# Reading an interface: a minibinder against a PadR family regulator

A single aspartate is the only acidic residue in this target site; around it lie arginines, a lysine, histidines and many oily side chains. The target is a PadR family transcriptional regulator from the TACK group of archaea, and the binder is a 69-residue minibinder. Every structure and every outcome below is computed; none has been measured in a laboratory.

Target: MIAMCGGKNCSHGGGCHGEERHICLKEVPVRGLLHLFILSLVKNGYVYGAEIYRALREKCGVEAPKALIYGLLRRMEHAGLIASSWDVEGGGPARRKYVISEEGLDYLKDSVENLRKAKGLIDILLTGNMGKQA

Starting binder: SPLSEKEILGILSIIAANMLPPDSDAEAREALEDAEFVLRYAKENNAPPEIIEFLEEEVEKARRRLRRR

Predicted structure:
Amino acid sequence: MIAMCGGKNCSHGGGCHGEERHICLKEVPVRGLLHLFILSLVKNGYVYGAEIYRALREKCGVEAPKALIYGLLRRMEHAGLIASSWDVEGGGPARRKYVISEEGLDYLKDSVENLRKAKGLIDILLTGNMGKQA
Amino acid sequence: SPLSEKEILGILSIIAANMLPPDSDAEAREALEDAEFVLRYAKENNAPPEIIEFLEEEVEKARRRLRRR
């Protein structure tokens, strides 16, 4: 249901087009948050790409192309936030299994705290107590 | 209030994107496009000048990352 942001807005002549391939929540690009959503899912036991893809849609309300999700997983592994191995259990094709690293746990904790602080500052501006203009 | 929930979400996404720097020109371009979208939206919805200045700085940072290539 949640689609690429730009595509939705173009249906009424808003000037938006498929050239702007945003991953959106509430019609706002959230691609920058996506790796944190994925990292949180891995921490909470979603350890295969298919599980992460489904959970991102079902729990976070964000639908992203599978290629983007796998690219983010690769970037996070390169950065040391997760590790992977091949899971050959079950007799089917091997599946890549992801696990969050200690660095990933620290990164997630720090990132969420930084975002909470940033939101707090934005909330001060939103109350309008000090920001009203003449 | 002058900021919508959409503007807050966009700002948080820009901040979060800076936490995991792009690995490629394509990723850097996508980050710039996202920042430009949020700045445009904020201007069209008359966000406070402080927010506009923040977003302009984020767009310029994203542009510099592309130019260093």

The lone acid is Asp123. Near it on the target lie Lys119, Ile122, Leu125 and Leu126; elsewhere the site offers Arg31, Arg74, Arg75 and His78. The binder's helix 1 is followed by a loop around residues 20 to 24, then helix 2, a second loop and helix 3. The model finds no reliable placement for the starting binder, so its contacts are unknown. Each mutant is compared with the incumbent, the best design so far.

1. What happens with Leu3Phe + Leu20Ile + Glu30Gly? Residue 3 is in the leading loop, 20 in the loop after helix 1, and 30 in helix 2. None has a dependable contact beforehand.
Result: The mutant is disfavored by the calculation, and the starting design remains the incumbent. It too lacks a reliable placement, so contacts cannot explain the drop.

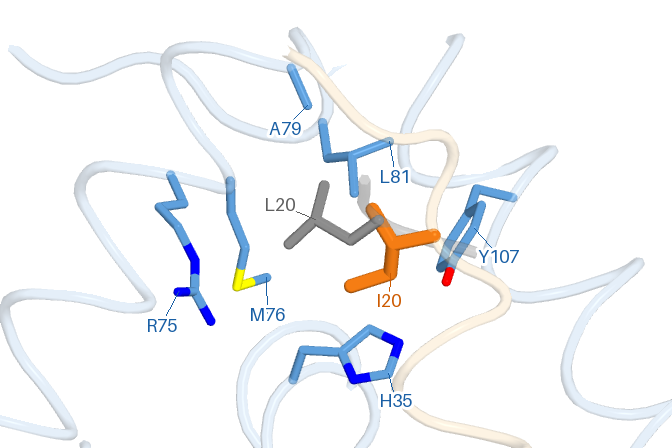
Close-up of the Leu20Ile swap, old side chain gray and new one orange, with target residues including His35, Arg75 and Met76 in blue. Here and below, any dashes link polar atoms that lie close in one sampled model; a bond that most other predictions lack is treated as absent in the text.

2. What if Leu3Phe returns with Gly10Ala + Ala17Gly, both in helix 1? The old residues again have no dependable contacts.
Result: Predicted binding is improved, and all three swaps carry forward. A placement now emerges: Phe3 packs against the target's Leu126, Ala10 grazes Val28 and Pro29, and Gly17 forms a backbone-to-backbone hydrogen bond with Gly32. The oily Phe3 plausibly suits Leu126, though the swaps' shares cannot be separated.

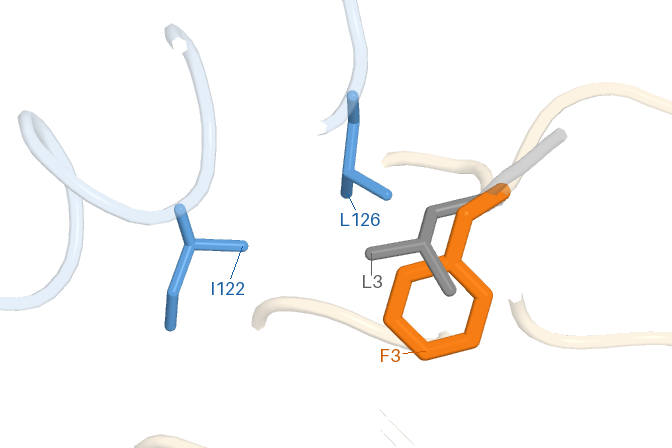
Close-up of the Leu3Phe swap, with the target's Ile122 and Leu126.

3. How does the incumbent respond to Asp23Leu + Glu27Asp? Asp23, in the loop, hydrogen-bonds to the target's His78 and also touches Arg75. Glu27, in helix 2, forms a salt bridge with Arg75.
Result: The mutant underperforms in silico, so the incumbent stays. Its placement is no longer dependable. Losing a charge beside Arg75 may contribute, but the swaps come as a pair.

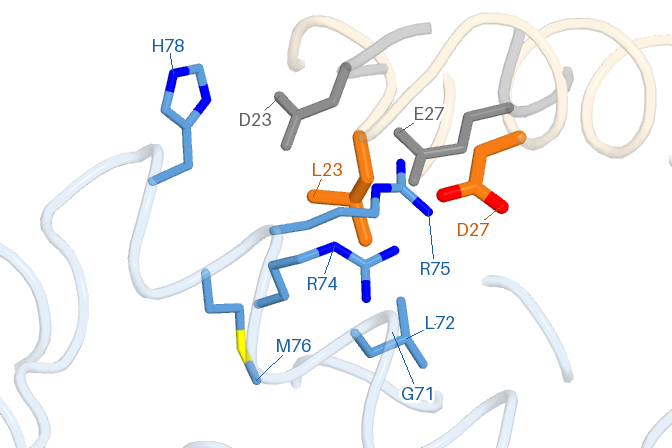
Close-up of Asp23Leu and Glu27Asp, laid onto the earlier design's pose, with target residues including Arg75 and His78.

4. Can helix 1 be trimmed with Phe3Leu + Leu12Val + Ile15Val? Phe3 covers Leu126, Leu12 lies against Leu115 and Lys119, and Ile15 also meets Leu115.
Result: A predicted loss; the incumbent is kept. No trustworthy pose remains. All three new side chains are smaller, so weaker oily packing is a reasonable inference.

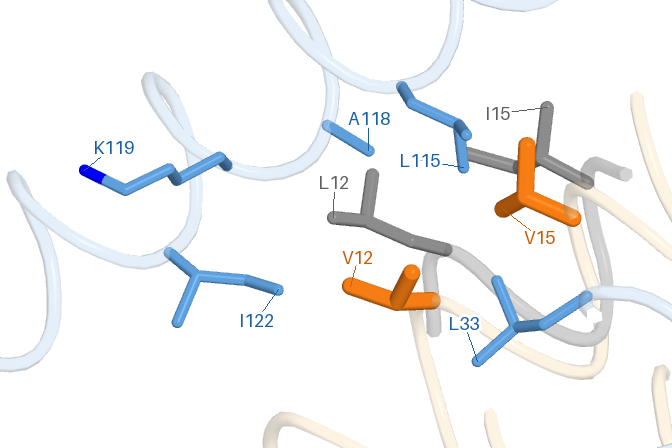
Close-up of Leu12Val and Ile15Val, with target residues including Leu115, Lys119 and Ile122.

5. What does Lys6Gln + Asp23Leu do? Lys6, early in helix 1, rests on the target's Val28, while Asp23 holds His78 and touches Arg75.
Result: The pair is predicted to be strongly damaging, and neither swap is kept. The pose becomes unreliable. Both swaps remove a charge, but the result does not say which matters more.

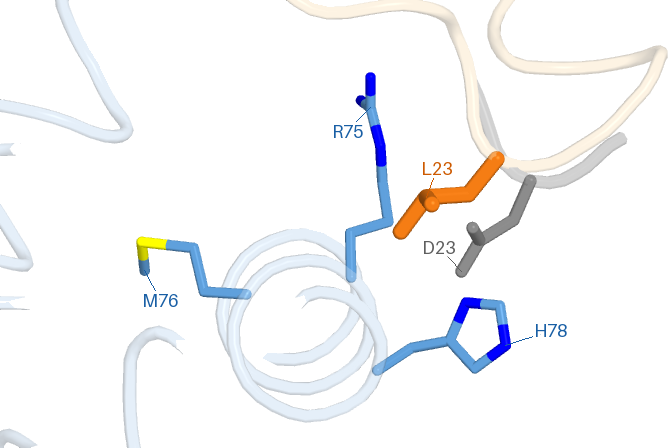
Close-up of Asp23Leu, laid onto the earlier design's pose, with the target's Arg75, Met76 and His78.

6. What follows from Phe3Trp + Gly17Tyr + Pro22Asp? Phe3 packs on Leu126, Gly17 has its backbone bond to Gly32, and Pro22, in the loop, grazes Arg75.
Result: Predicted binding is essentially unchanged, and the incumbent stays. Trp3 still covers Leu126, Tyr17 packs on Gly32, and Asp22 lightly touches Arg75 and His78. Met19 gains a backbone hydrogen bond to Tyr107, while Leu20 loses its contacts with Arg75 and Asp23 its bond to His78. These gains and losses may offset one another.

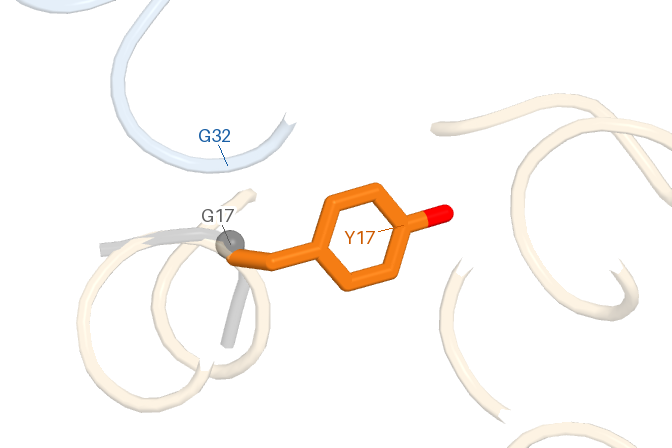
Close-up of the Gly17Tyr swap beside the target's Gly32.

7. What if two acids go at once, through Asp23Leu + Glu30Gln? Asp23 bonds to His78 and touches Arg75; Glu30, in helix 2, forms a salt bridge with Arg31.
Result: The mutant is heavily disfavored by the calculation, so the incumbent remains. It has no dependable pose. Removing two negative charges from a surface rich in arginine is a likely handicap.

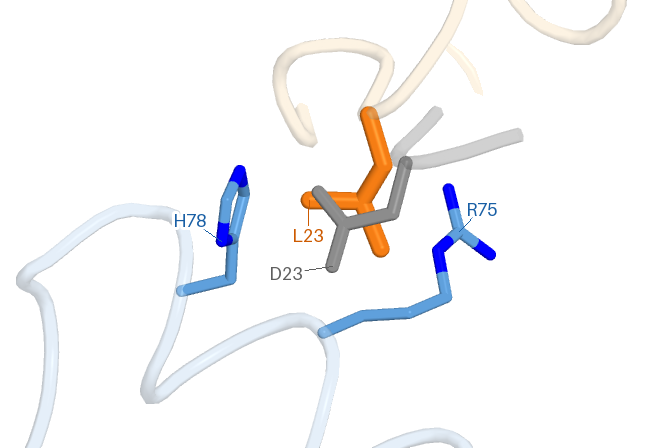
Close-up of the Asp23Leu swap, with the target's Arg75 and His78.

8. How does Ser13Ala + Ala16Val + Glu27Phe fare? In helix 1, Ser13's side chain hydrogen-bonds to the backbone of Gly32 and packs on Val30 and Leu33, while Ala16 fits against Leu33 and Leu115. Glu27 pairs with Arg75.
Result: A large predicted loss leaves the incumbent in place. The pose is not reliable. The combination removes both a polar group and a charge that had partners, which may explain part of the fall.

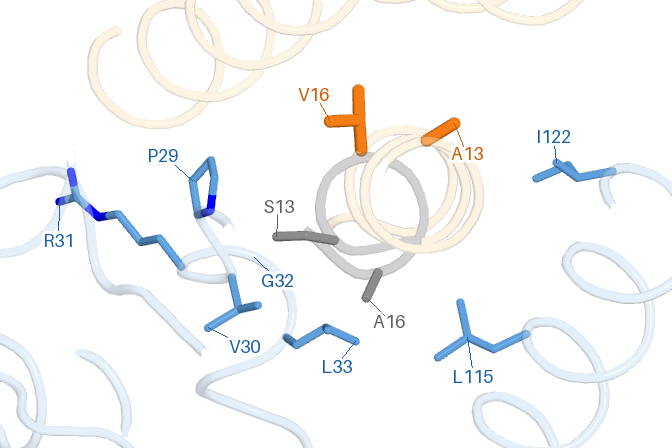
Close-up of Ser13Ala and Ala16Val, laid onto the earlier design's pose, with target residues including Gly32, Leu33 and Leu115.

9. What does Glu5Asn + Leu20Phe + Glu27Leu change? Glu5, in helix 1, has no lasting target contact. Leu20 touches His35, Arg75 and Met76 and makes a backbone hydrogen bond to Arg75, while Glu27 pairs with Arg75.
Result: The mutant outperforms the incumbent in silico, and its three swaps carry forward. Phe20 now reaches Leu72, Ala79 and Leu81 as well, and Leu27 still packs on Arg75. Asp23 trades its His78 bond for a salt bridge with Arg75. The larger, oily Phe20 plausibly helps, but it is not tested alone.

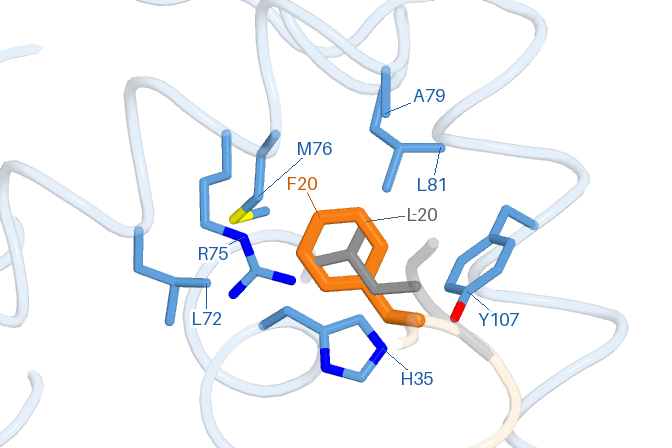
Close-up of the Leu20Phe swap, with target residues including Leu72, Arg75, Ala79 and Leu81.

10. Is Leu12Tyr + Met19Gln + Arg29Leu an improvement? Leu12 packs on Leu115, Ala118 and Lys119. Met19, at the end of helix 1, covers Ser111 and Leu115 and has a backbone hydrogen bond to Tyr107. Arg29, in helix 2, has no lasting contact.
Result: Predicted binding is reduced, and the incumbent holds. The placement is lost. Polar groups at 12 and 19 may sit poorly near Leu115, though the blame cannot be divided.

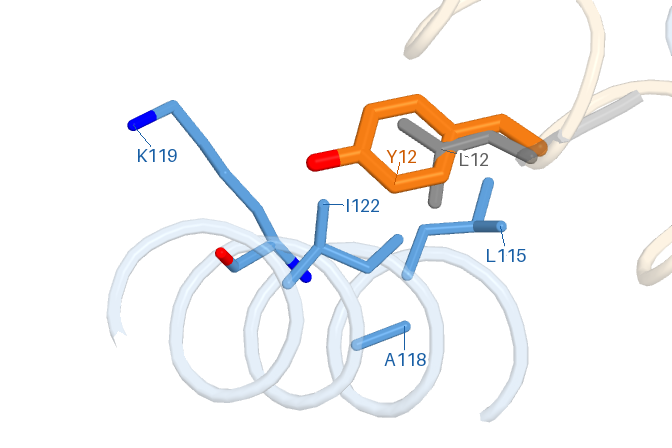
Close-up of the Leu12Tyr swap, with the target's Leu115, Ala118, Lys119 and Ile122.

11. What happens with Lys6Arg + Ile8Lys + Gly17Ala, all in helix 1? Lys6 rests on Val28, Ile8 packs on Ile122 and Leu126, and Gly17 grazes Gly32.
Result: The trio is predicted to be severely damaging, so the incumbent stays. No dependable pose is found, and the contacts do not show which swap is responsible.

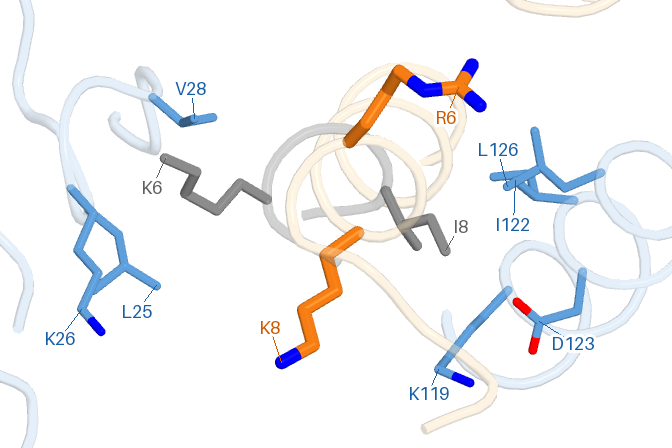
Close-up of Lys6Arg and Ile8Lys, laid onto the earlier design's pose, with target residues including Val28, Lys119, Asp123 and Leu126.

12. What if Ile8Lys is joined by Leu27Asp instead? Ile8 still packs on Ile122 and Leu126, and Leu27 on Arg75.
Result: A large predicted gain; both swaps carry forward. Lys8 forms a salt bridge with Asp123 and still touches Leu126, despite lying near the like-charged Lys119. Asp27 forms a salt bridge with Arg31. Opposite charges now meet at both positions, a likely reason for the gain.

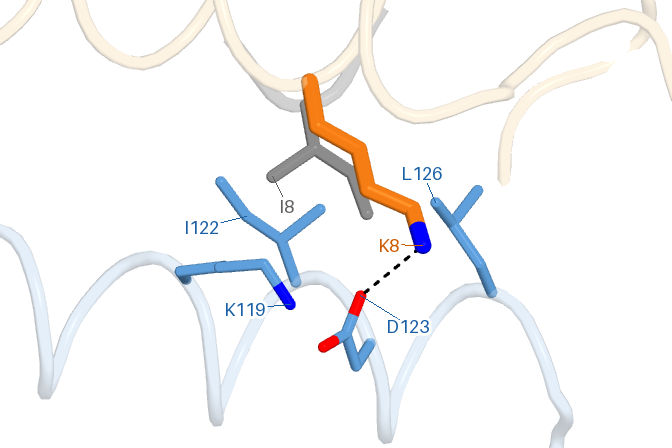
Close-up of the Ile8Lys swap, with the target's Lys119, Ile122, Asp123 and Leu126.

13. How does the new incumbent take Lys6Gln + Leu9Ile + Glu30Gln? Lys6 now hydrogen-bonds to the backbone of Leu25 and packs on Val28. Leu9, in helix 1, fits against Met4, Val28 and Leu33, and Glu30 pairs with Arg31.
Result: The calculation strongly disfavors the mutant, and the incumbent survives. Gln6 has no lasting contact, Ile9 only brushes Pro29, Val30 and Leu33, and Gln30 touches Arg31 without a salt bridge. Lost charge pairing and thinner packing are both plausible causes.

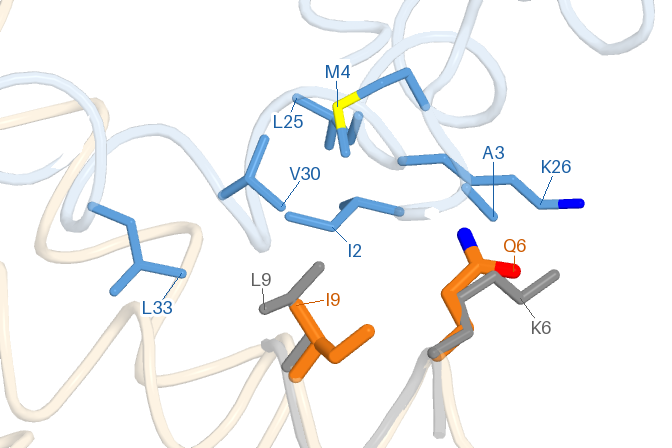
Close-up of Leu9Ile and Lys6Gln, with target residues including Met4, Leu25, Val30 and Leu33.

14. What does Lys6Pro + Phe20Leu + Phe37Leu do? Lys6 holds Leu25 and Val28, Phe20 fills the area from His35 to Leu81, and Phe37, in helix 2, packs on Met1 and Leu25.
Result: Predicted binding is greatly reduced; no swap is kept. Pro6 has no lasting contact, Leu20 keeps His35, Arg75 and Met76 and regains its backbone bond to Arg75, and Leu37 moves to Pro29. Proline's poor fit within a helix may matter, but this trial cannot isolate it.

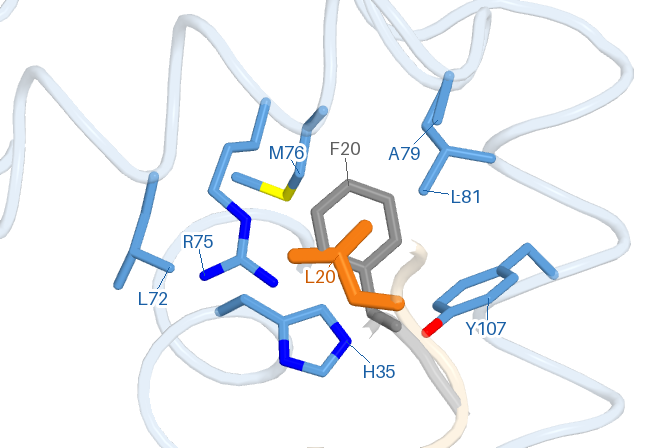
Close-up of the Phe20Leu swap, with target residues including His35, Leu72, Arg75 and Leu81.

15. What about just Lys6Gln + Phe20Leu? The old contacts are those described for Lys6 and Phe20 in the previous question.
Result: Again the mutant falls far behind in silico, leaving the incumbent unchanged. Its pose is not reliable. Loss of the lysine's charge is one possible factor, but Phe20 changes too.

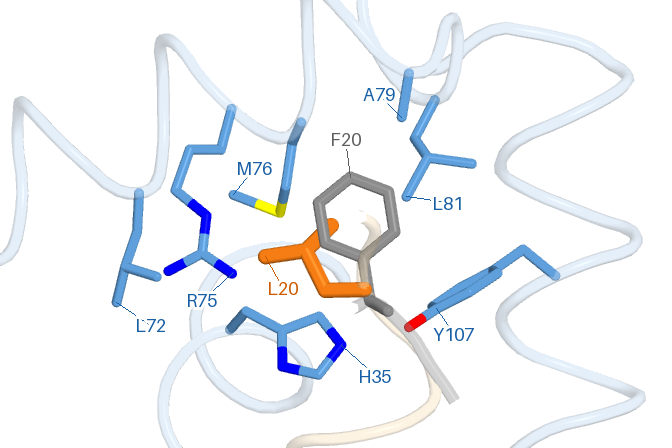
Close-up of Phe20Leu in the paired mutant, with target residues including Met76, Ala79 and Tyr107.

16. Do close relatives suffice in Phe3Tyr + Asp23Asn + Asp27Glu? Phe3 packs on Leu126, Asp23 forms a salt bridge with Arg75, and Asp27 forms one with Arg31.
Result: The trio is predicted to be highly damaging, and the incumbent remains. No trustworthy placement survives. Asn23 lacks the charge that paired with Arg75, a possible contributor among three changes.

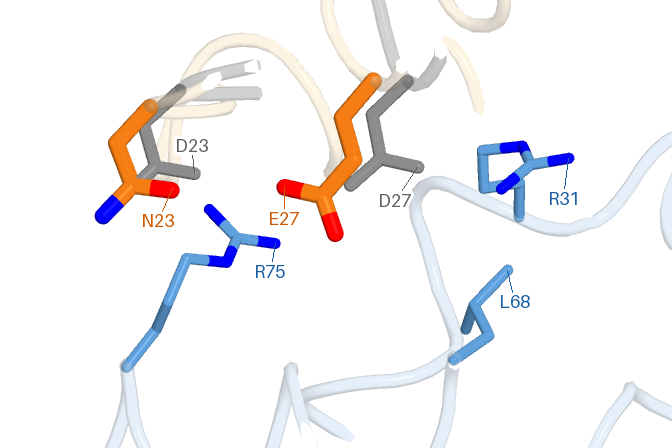
Close-up of Asp27Glu and Asp23Asn, with the target's Arg31, Leu68 and Arg75.

17. What changes with Glu7Ile + Glu30Trp + Pro48Gln? Glu7, in helix 1, grazes Leu25; Glu30 pairs with Arg31; Pro48, in the loop before helix 3, packs on Leu126.
Result: The mutant is tolerated, with no clear predicted change, and the incumbent stays. Ile7 packs on Leu126, Trp30 covers Ile23, Arg31, Pro65 and Leu68, and Gln48 bonds to the backbone of Leu125 and Leu126. Phe3 loses Leu126, however. New oily contacts may offset the lost salt bridge.

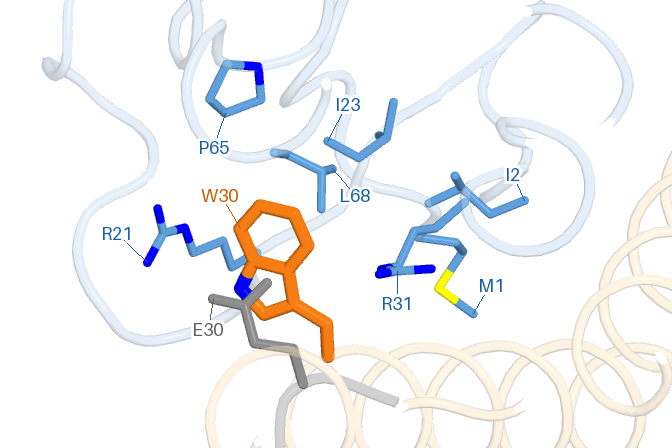
Close-up of the Glu30Trp swap, with target residues including Ile23, Arg31, Pro65 and Leu68.

18. How does Glu7Phe + Ile14Val + Phe20Leu compare? Glu7 grazes Leu25, Ile14, in helix 1, has no lasting target contact, and Phe20 spans His35 to Leu81.
Result: The combination is predicted to be advantageous, and all three swaps carry forward. Phe7 packs on Leu126. Leu20 gives up Leu72, Ala79 and Leu81 but regains its backbone bond to Arg75, while Asp23 again bonds to His78. Exchanging a charged side chain for an oily one near Leu126 is a plausible benefit, not an isolated one.

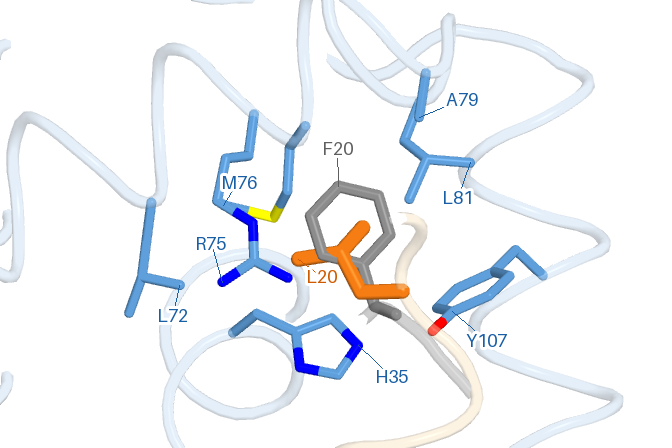
Close-up of Phe20Leu alongside Glu7Phe and Ile14Val, with target residues including His35, Arg75 and Met76.

19. What does Leu9Ile + Ile11Val + Asp23Leu do? Leu9 packs on Met4, Val30 and Leu33, Ile11, in helix 1, on Ile122, and Asp23 bonds to His78 beside Arg75.
Result: Predicted binding is about level, so the incumbent is retained. Ile9 touches Val30 and Leu33 only lightly, Val11 keeps Ile122, and Leu23 packs on Arg74, Arg75 and His78. Leu23's oily contacts may make up for the lost hydrogen bond.

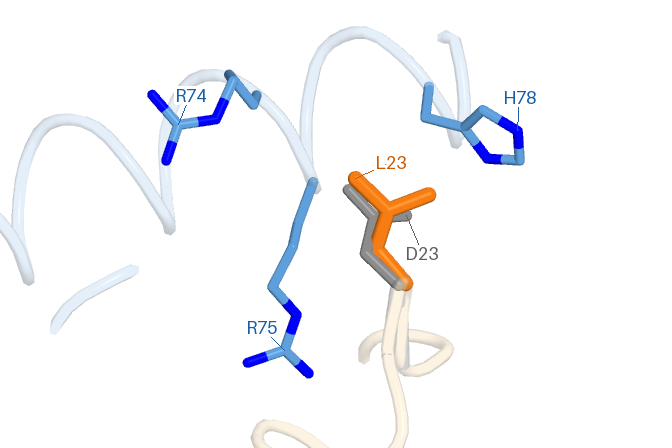
Close-up of the Asp23Leu swap, with the target's Arg74, Arg75 and His78.

The overall best is therefore the mutant from question 18, predicted to be far better than the starting design and given a confident modelled interface.

Final binder: SPFSNKFKLAILSVIAGNMLPPDSDADAREALEDAEFVLRYAKENNAPPEIIEFLEEEVEKARRRLRRR

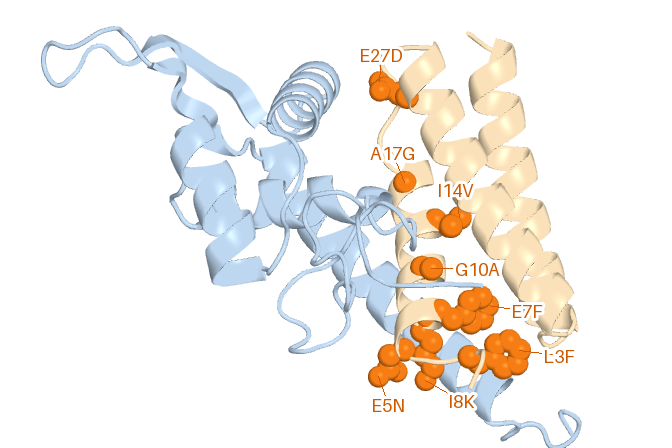
The whole final complex, target pale blue and binder pale orange, with side chains that differ from the start shown as orange spheres.

What does this target want from a binder? The predictions favor an oily face on helix 1: Leu9 against Met4, Val30 and Leu33; Ile11 against Ile122; Leu12, Ile15 and Met19 around Leu115. Valine at 11 and isoleucine at 9 are tolerated together in one mutant. Near Leu126, Phe3 and Phe7 are favored; Trp3 is tolerated, while Leu3 and Tyr3 appear only in losing combinations once a pose exists.

Charge should match its surroundings. Lys8 suits Asp123, although the same swap also sits in a losing trio. On helix 2, Asp27, Glu30, Glu33 and Asp34 face Arg31 or Arg75 in the final model. Position 27 depends on context: leucine there also belongs to a winning mutant. Glu30 can give way to a broad aromatic in one tolerated mutant, whereas both glutamine combinations lose heavily.

Ser13 suits the exposed backbone around Pro29, Val30 and Gly32. Leucine and phenylalanine both work at 20 in favored designs. Asp23 is useful but not essential, since Leu23 is tolerated in the final background.

The clearest thing to avoid is disturbing Lys6: every mutant that changes it falls far behind, though always alongside other swaps. The predictions also caution against removing several acids near the arginines at once, or trimming several oily helix 1 residues together.